# Varying a nanobody against SepF, one residue at a time

The target is cell division protein SepF.

Target sequence: MEDNLDWEEPLTLEDVADLPRYQAESFSDAPELIQWVRKEEPFVLSVEDMPSEISRRIVDFLCGAVFLAGGRIRRLTMDHFLITPPED

Starting nanobody, numbered sequentially along the chain: ELQLVESGGGLVQAGGSLTVSCAASGRPLSSYAVGWSRQAPGKERELVAGIFRGGSLLYADTVKGRFTISRDNAKNTLYLQMNSLKPEDTAMYYCAAVRMDDNGIQSGYWGQGTQVTVSG

Folding the sequences together gives this model.
């Protein structure tokens, strides 16, 4: 039985190139990011060029907010994350 | 591993108050982002309030000023004090805890929910 075909092809940044991207610059971006989460459309968060302490803080915040909204966040690259809304 | 159990839901008149609680076991809530979400029939689950790592708070605009989230780390329990309740607040209320590791892997948990019904 092949019910354990759980290989999951890695998603790359190129695979989601047509999705909107949000480039975060500081934790003050958090309120706008919440509005993007509330749109319930997939998007890519970039934390490229952010200090690691600040990027970690915003990713932790968004992880909590997305999860509480029923969505999913997953890392695509060192600096990029895919946010997907709840599935209907 | 982490288990979350909500309690305190019930029927309350519009304008009234209610506190719901979420008892956690297995791991300390202090290591997670924690919060409350709610789901009314036929609607998607929505964030109500959260306490994030570092202590930041978030409230949905629809509850801001009326609801207060708090956490008692000694009792490993999360609370939501709901004041000035409206019929629109009627929903199943779910407790949640989540964190992400450095590899982007989420560990997330939901409780089974407690029903809050606001009449009048």
């Amino acid at each position: 039985m092949e019910d354990n075909l759980d290989w999951e092809e890695p998603l790359t940044l190129e695979d989601v190139a047509d999705l909107p991207r949000y480039q975060a610059e500081s934790f003050s971006d958090a309120p706008e990011l919440i509005q993007w989460v509330r749109k319930e459309e997939p998007f890519v968060l970039s934390v490229e060029d952010m200090p690691s302490e600040i990027s970690r803080r915003i990713v932790d915040f968004l992880c909590g907010a997305v999860f509480l909204a029923g969505g999913r966040i997953r890392r695509l690259t060192m600096d990029h994350f895919l946010i997907t809304p709840p599935e209907d | 591993e982490l288990q979350l159990v909500e309690s305190g839901g019930g029927l309350v008149q519009a304008g009234g108050s209610l506190t719901v609680s979420c008892a956690a076991s297995g791991r300390p809530l202090s290591s997670y982002a924690v919060g409350w979400s709610r789901q009314a029939p036929g609607k998607e689950r929505e964030l109500v309030a959260g306490i994030f790592r570092g202590g930041s708070l978030l409230y949905a605009d629809t509850v801001k000023g009326r609801f207060t989230i708090s956490r008692d780390n000694a009792k490993n329990t999360l609370y939501l004090q709901m004041n000035s309740l409206k019929p629109e607040d009627t929903a199943m209320y779910y407790c949640a805890a989540v964190r992400m590791d450095d590899n982007g892997i989420q560990s997330g948990y939901w409780g089974q929910g407690t029903q809050v019904t606001v009449s009048g």

Every structure and every effect on binding described here comes from computation, not from an experiment.

## 1. Asp102Ser

Asp102, in the binder's CDR3 loop, only grazes Arg75 of SepF. With Asp102Ser in place, the binder is predicted to match the parent sequence, meaning the best design so far. Serine grazes the same arginine, which suggests that the negative charge contributes little in this model. Asp102 stays.

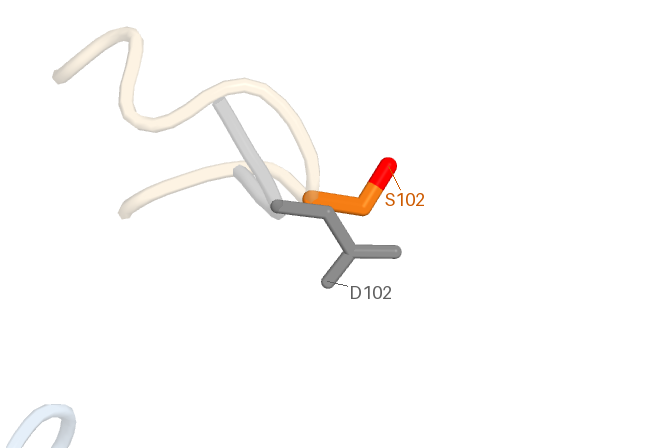
Asp102Ser, with the old side chain gray and the new one orange; target residues, blue in close-ups, are too distant to be drawn here. Dashes in these pictures mark polar contacts in a single prediction; the description keeps to bonds found in a majority of the models.

## 2. Met100Ser

Met100, also in CDR3, rests against the target's Cys63 and Ile73. Replacing it with serine sends predicted affinity far below that of the parent sequence. The mutant yields no reliable model of the complex, but a small polar residue probably cannot fill the nonpolar space that methionine occupies. Met100 stays.

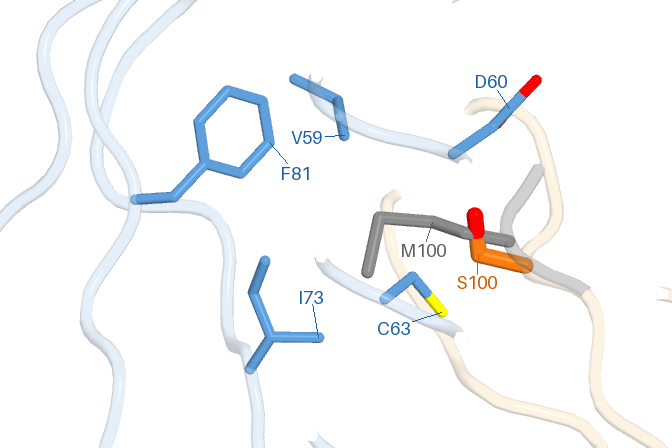
Met100Ser, with target residues Val59, Asp60, Cys63, Ile73 and Phe81.

## 3. Ala33Ser

Ala33 in CDR1 makes faint contact with SepF's Gly64. Against the parent sequence, the Ala33Ser mutant wins on predicted affinity, and the replacement is carried forward. Serine lightly touches the target's Asp60 as well as Gly64. A hydroxyl may suit the neighborhood of an acid, though such slight contacts do not really explain the gain.

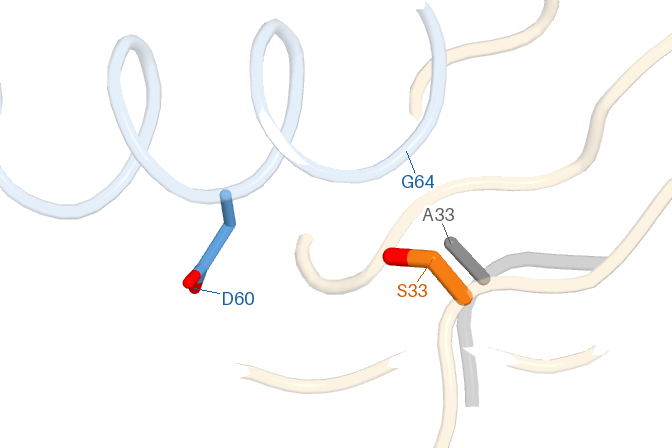
Ala33Ser beside the target's Asp60 and Gly64.

## 4. Phe52Ile

Phe52 in CDR2 lies across Phe61, Gly64, Ala65 and Leu68 on a SepF helix. Phe52Ile is expected to leave the strength of the complex about the same.

Isoleucine reaches only Phe61 and Gly64. Nearby, binder Leu58 picks up target Ala65, while binder Arg53 and Ser56 lose their packing against target Asp60 and Phe27, respectively. A smaller hydrophobic residue seems adequate here, but the parent keeps Phe52.

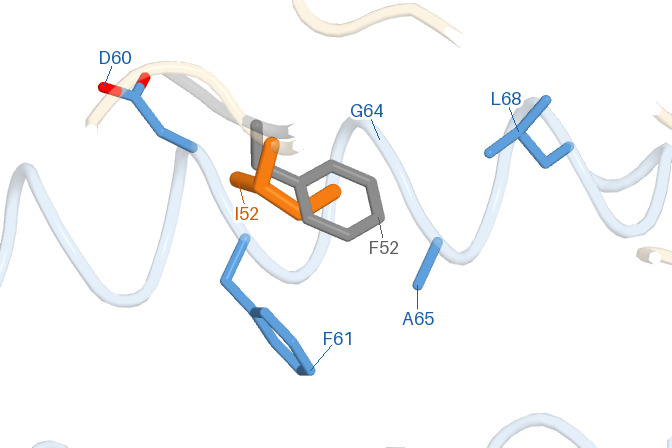
Phe52Ile, with SepF's Asp60, Phe61, Gly64, Ala65 and Leu68.

## 5. Gly35Ser

Gly35 in CDR1 just brushes the target's Leu68. With serine in its place, the binder is predicted to fall far short of the parent sequence. No dependable bound structure emerges. There may be no room for a side chain here, or the nanobody may need glycine's backbone freedom. Gly35 is retained.

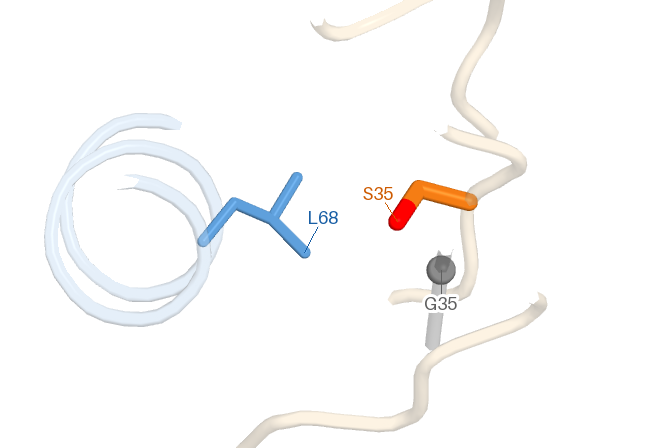
Gly35Ser next to target Leu68.

## 6. Arg53Leu

Arg53 in CDR2 leans on SepF's Asp60. With leucine at this position, computed affinity rises above that of the parent sequence, so Arg53Leu is kept. Leucine leans on the same aspartate. Arginine forms no modelled salt bridge with it despite their opposite charges, so the fit of a medium-sized side chain may matter more than charge.

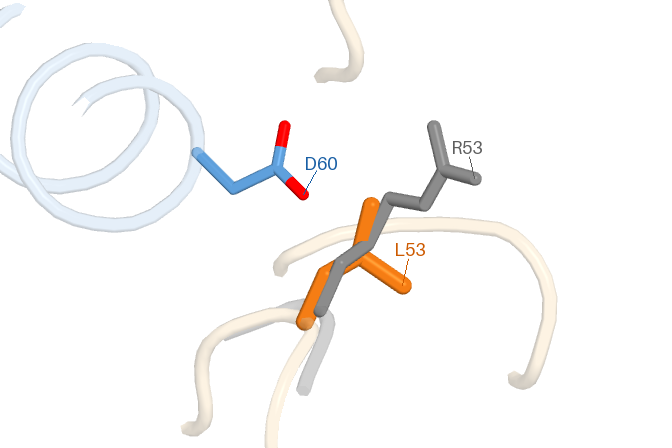
Arg53Leu and the target's Asp60.

## 7. Val34Thr

Val34 in CDR1 has only marginal contact with target Leu68. The Val34Thr mutant ties with the parent sequence on predicted affinity. Threonine is just as peripheral, and its similar branched shape probably preserves the local structure. The parent keeps Val34.

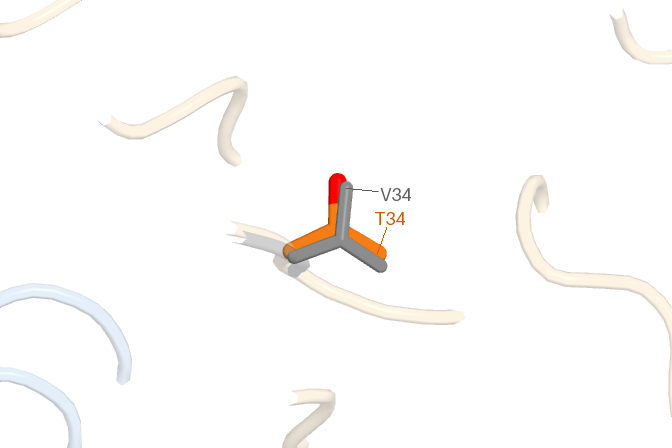
Val34Thr, with no target residue near enough to draw.

## 8. Gly108His

Gly108 in CDR3 skims SepF's Phe67. Gly108His is expected to weaken the complex greatly, and it is dropped.

Histidine does settle against Phe67, and binder Gln106 gains a hydrogen bond to the backbone of target Ile73, so the contacts do not account for the loss. One possibility is that a bulky ring in place of glycine crowds or strains the loop.

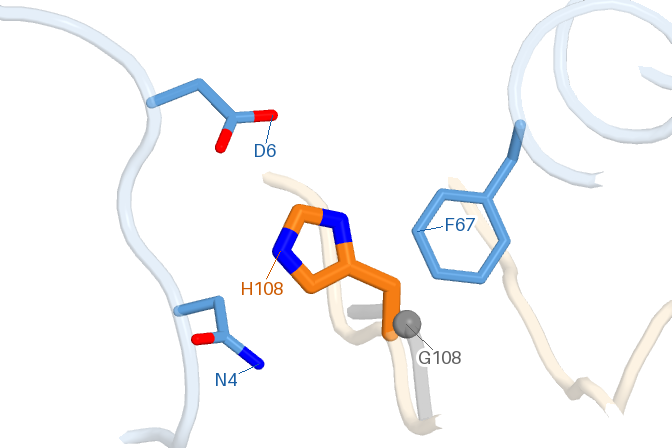
Gly108His, with target residues Asn4, Asp6 and Phe67.

## 9. Asn103Trp

Asn103 in CDR3 is barely within reach of the target's Arg75. Carrying Asn103Trp, the binder is predicted to perform about as well as the parent sequence. Tryptophan can stack against arginine, but here it makes only the same glancing contact, so its large ring probably goes unused. Asn103 remains.

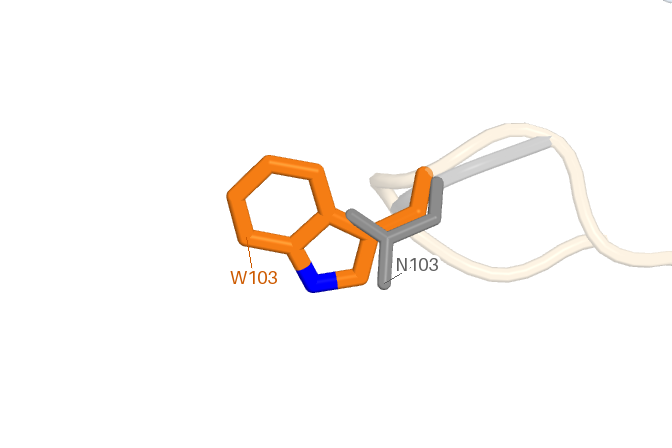
Asn103Trp, with no SepF residue close enough to appear.

## 10. Asp102Glu

In the model of the current parent, CDR3's Asp102 forms a salt bridge with SepF's Arg56. Lengthening it to glutamate leaves computed affinity level with the parent sequence. Glutamate loses the bridge and merely grazes target Arg75. Together with the serine mutant, this suggests that the ion pair is dispensable. Asp102 stays.

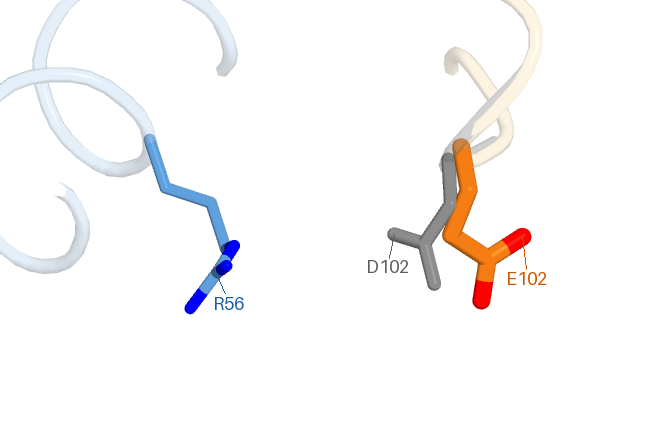
Asp102Glu alongside target Arg56.

## 11. Leu53Phe

The leucine now at CDR2 position 53 sits against target Asp60. Against the parent sequence, the Leu53Phe mutant loses on predicted affinity.

Phenylalanine still meets Asp60, but binder Met100 loses its contact with target Phe81. Since leucine beats both arginine and phenylalanine, the position seems to prefer a moderate aliphatic side chain to a larger one. Leu53 is retained.

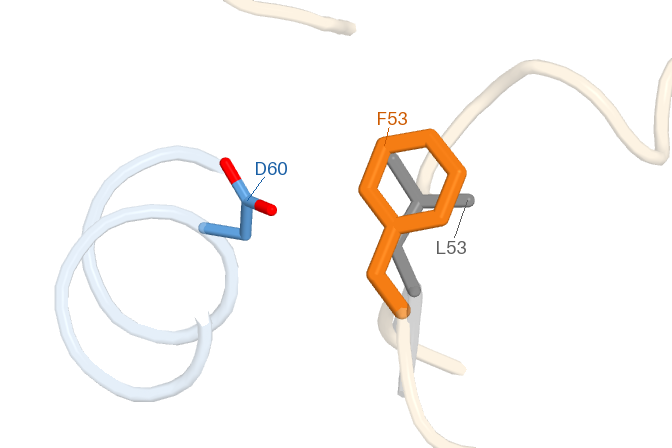
Leu53Phe beside SepF's Asp60.

## 12. Met100Phe

Binder Met100 now nestles against SepF's Cys63, Ile73 and Phe81, and its backbone makes a hydrogen bond to target Arg56. Met100Phe is expected to weaken the complex, so methionine stays.

Phenylalanine keeps those contacts and adds the target's Val59, Arg74 and Arg75, but touching more need not mean fitting better. With serine faring far worse, the likely need is for nonpolar bulk that can bend to fit between helix and strands.

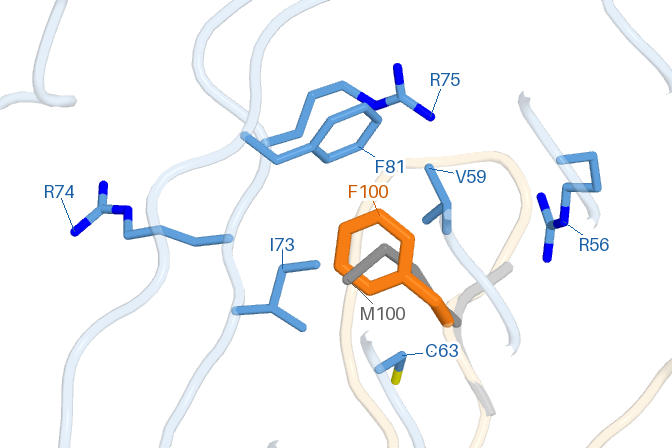
Met100Phe among target residues Arg56, Val59, Cys63, Ile73, Arg74, Arg75 and Phe81.

## 13. Gly104Lys

Gly104 in CDR3 lightly touches target Arg75. With Gly104Lys in place, the binder is predicted to equal the parent sequence.

Lys104 forms a backbone-to-backbone hydrogen bond with Arg75. Binder Asn103 also gains hydrogen bonds to that arginine, and binder Gln106 gains one to the backbone of target Cys63, while binder Met100 loses target Ile73. The polar gains may simply offset the lost packing. Gly104 remains.

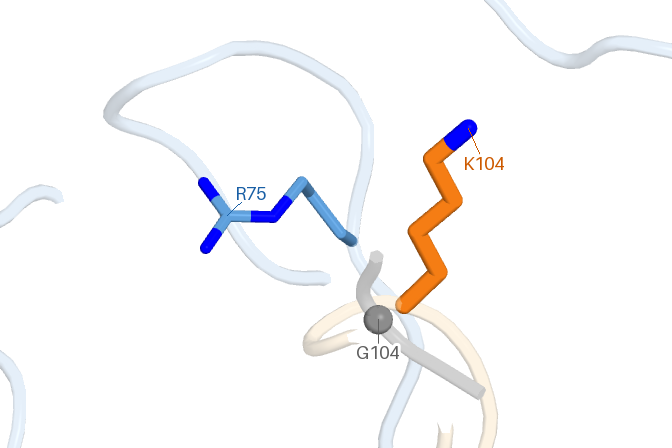
Gly104Lys and the target's Arg75.

## 14. Gln106Val

Gln106 in CDR3 presses against SepF's Cys63. Replacing it with valine raises modelled affinity above that of the parent sequence, and Gln106Val is carried forward.

Valine itself only brushes the target's Cys63 and Ile73, but binder Met100 now reaches target Val59. The benefit may be indirect, with a shorter, nonpolar neighbor letting the methionine seat better.

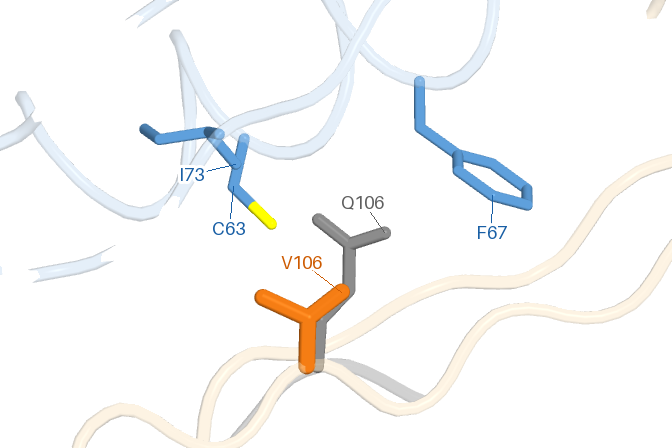
Gln106Val, with SepF's Cys63, Phe67 and Ile73.

## 15. Asn103Tyr

In this parent, the backbone of CDR3's Asn103 makes a hydrogen bond to target Arg75. The Asn103Tyr mutant draws level with the parent sequence on predicted affinity. The bond disappears and tyrosine scarcely touches Arg75. As with tryptophan, the side chain here appears to matter little. Asn103 stays.

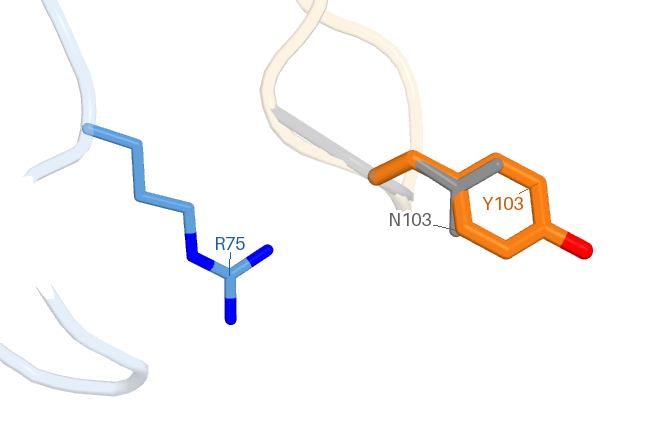
Asn103Tyr near target Arg75.

## 16. Val98Lys

Val98 in CDR3 is tucked against Cys63 and Phe67 of the SepF helix. Val98Lys is expected to weaken the complex severely. No trustworthy bound arrangement is found, probably because a long, charged side chain is costly to bury against this nonpolar patch. Val98 is retained.

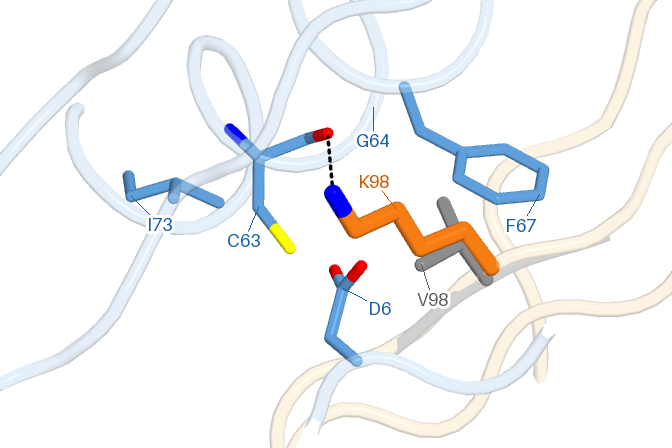
Val98Lys, with target residues Asp6, Cys63, Gly64, Phe67 and Ile73.

## The best design

The best design combines Ala33Ser, Arg53Leu and Gln106Val. It is predicted to bind far better than the starting nanobody, and its interface is modelled with confidence.

Final sequence: ELQLVESGGGLVQAGGSLTVSCAASGRPLSSYSVGWSRQAPGKERELVAGIFLGGSLLYADTVKGRFTISRDNAKNTLYLQMNSLKPEDTAMYYCAAVRMDDNGIVSGYWGQGTQVTVSG

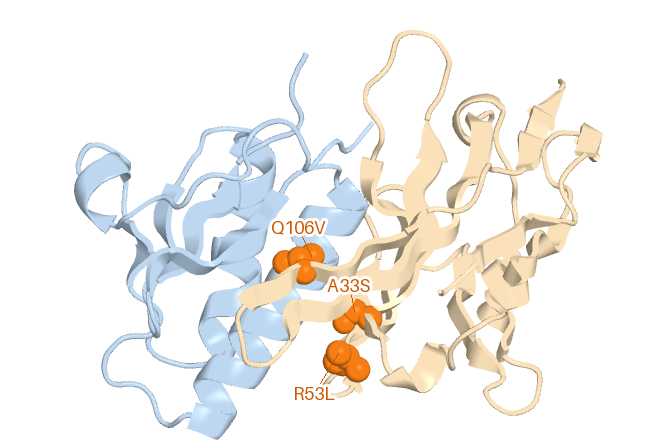
The final complex, with SepF pale blue, the binder pale orange and the side chains that differ from the start as orange spheres.

## What SepF wants from a binder

The predictions favor nonpolar cover over the target helix that carries Phe61, Cys63, Gly64, Ala65, Phe67 and Leu68. The binder supplies it through Leu47, Phe52, Ala96, Val98 and Trp110, with Ser37 hydrogen bonding to the backbone of target Leu68. Of these, only two positions are varied: 52 tolerates isoleucine, while lysine at 98 is heavily penalized.

Around that core, fit appears to count for more than size. The models prefer a flexible methionine at binder position 100, reaching the target's Val59, Ile73 and Phe81. They also favor a compact valine at binder position 106, a medium-sized leucine at 53 and a small, polar serine at 33.

Binder positions 102 to 104, near the target's Arg56 and Arg75, accept every replacement tried, and polar contacts come and go there with little predicted effect. What the predictions disfavor is adding side chains at the binder's Gly35 or Gly108, putting charge at 98, shrinking 100 to serine, or placing phenylalanine at 53 or 100.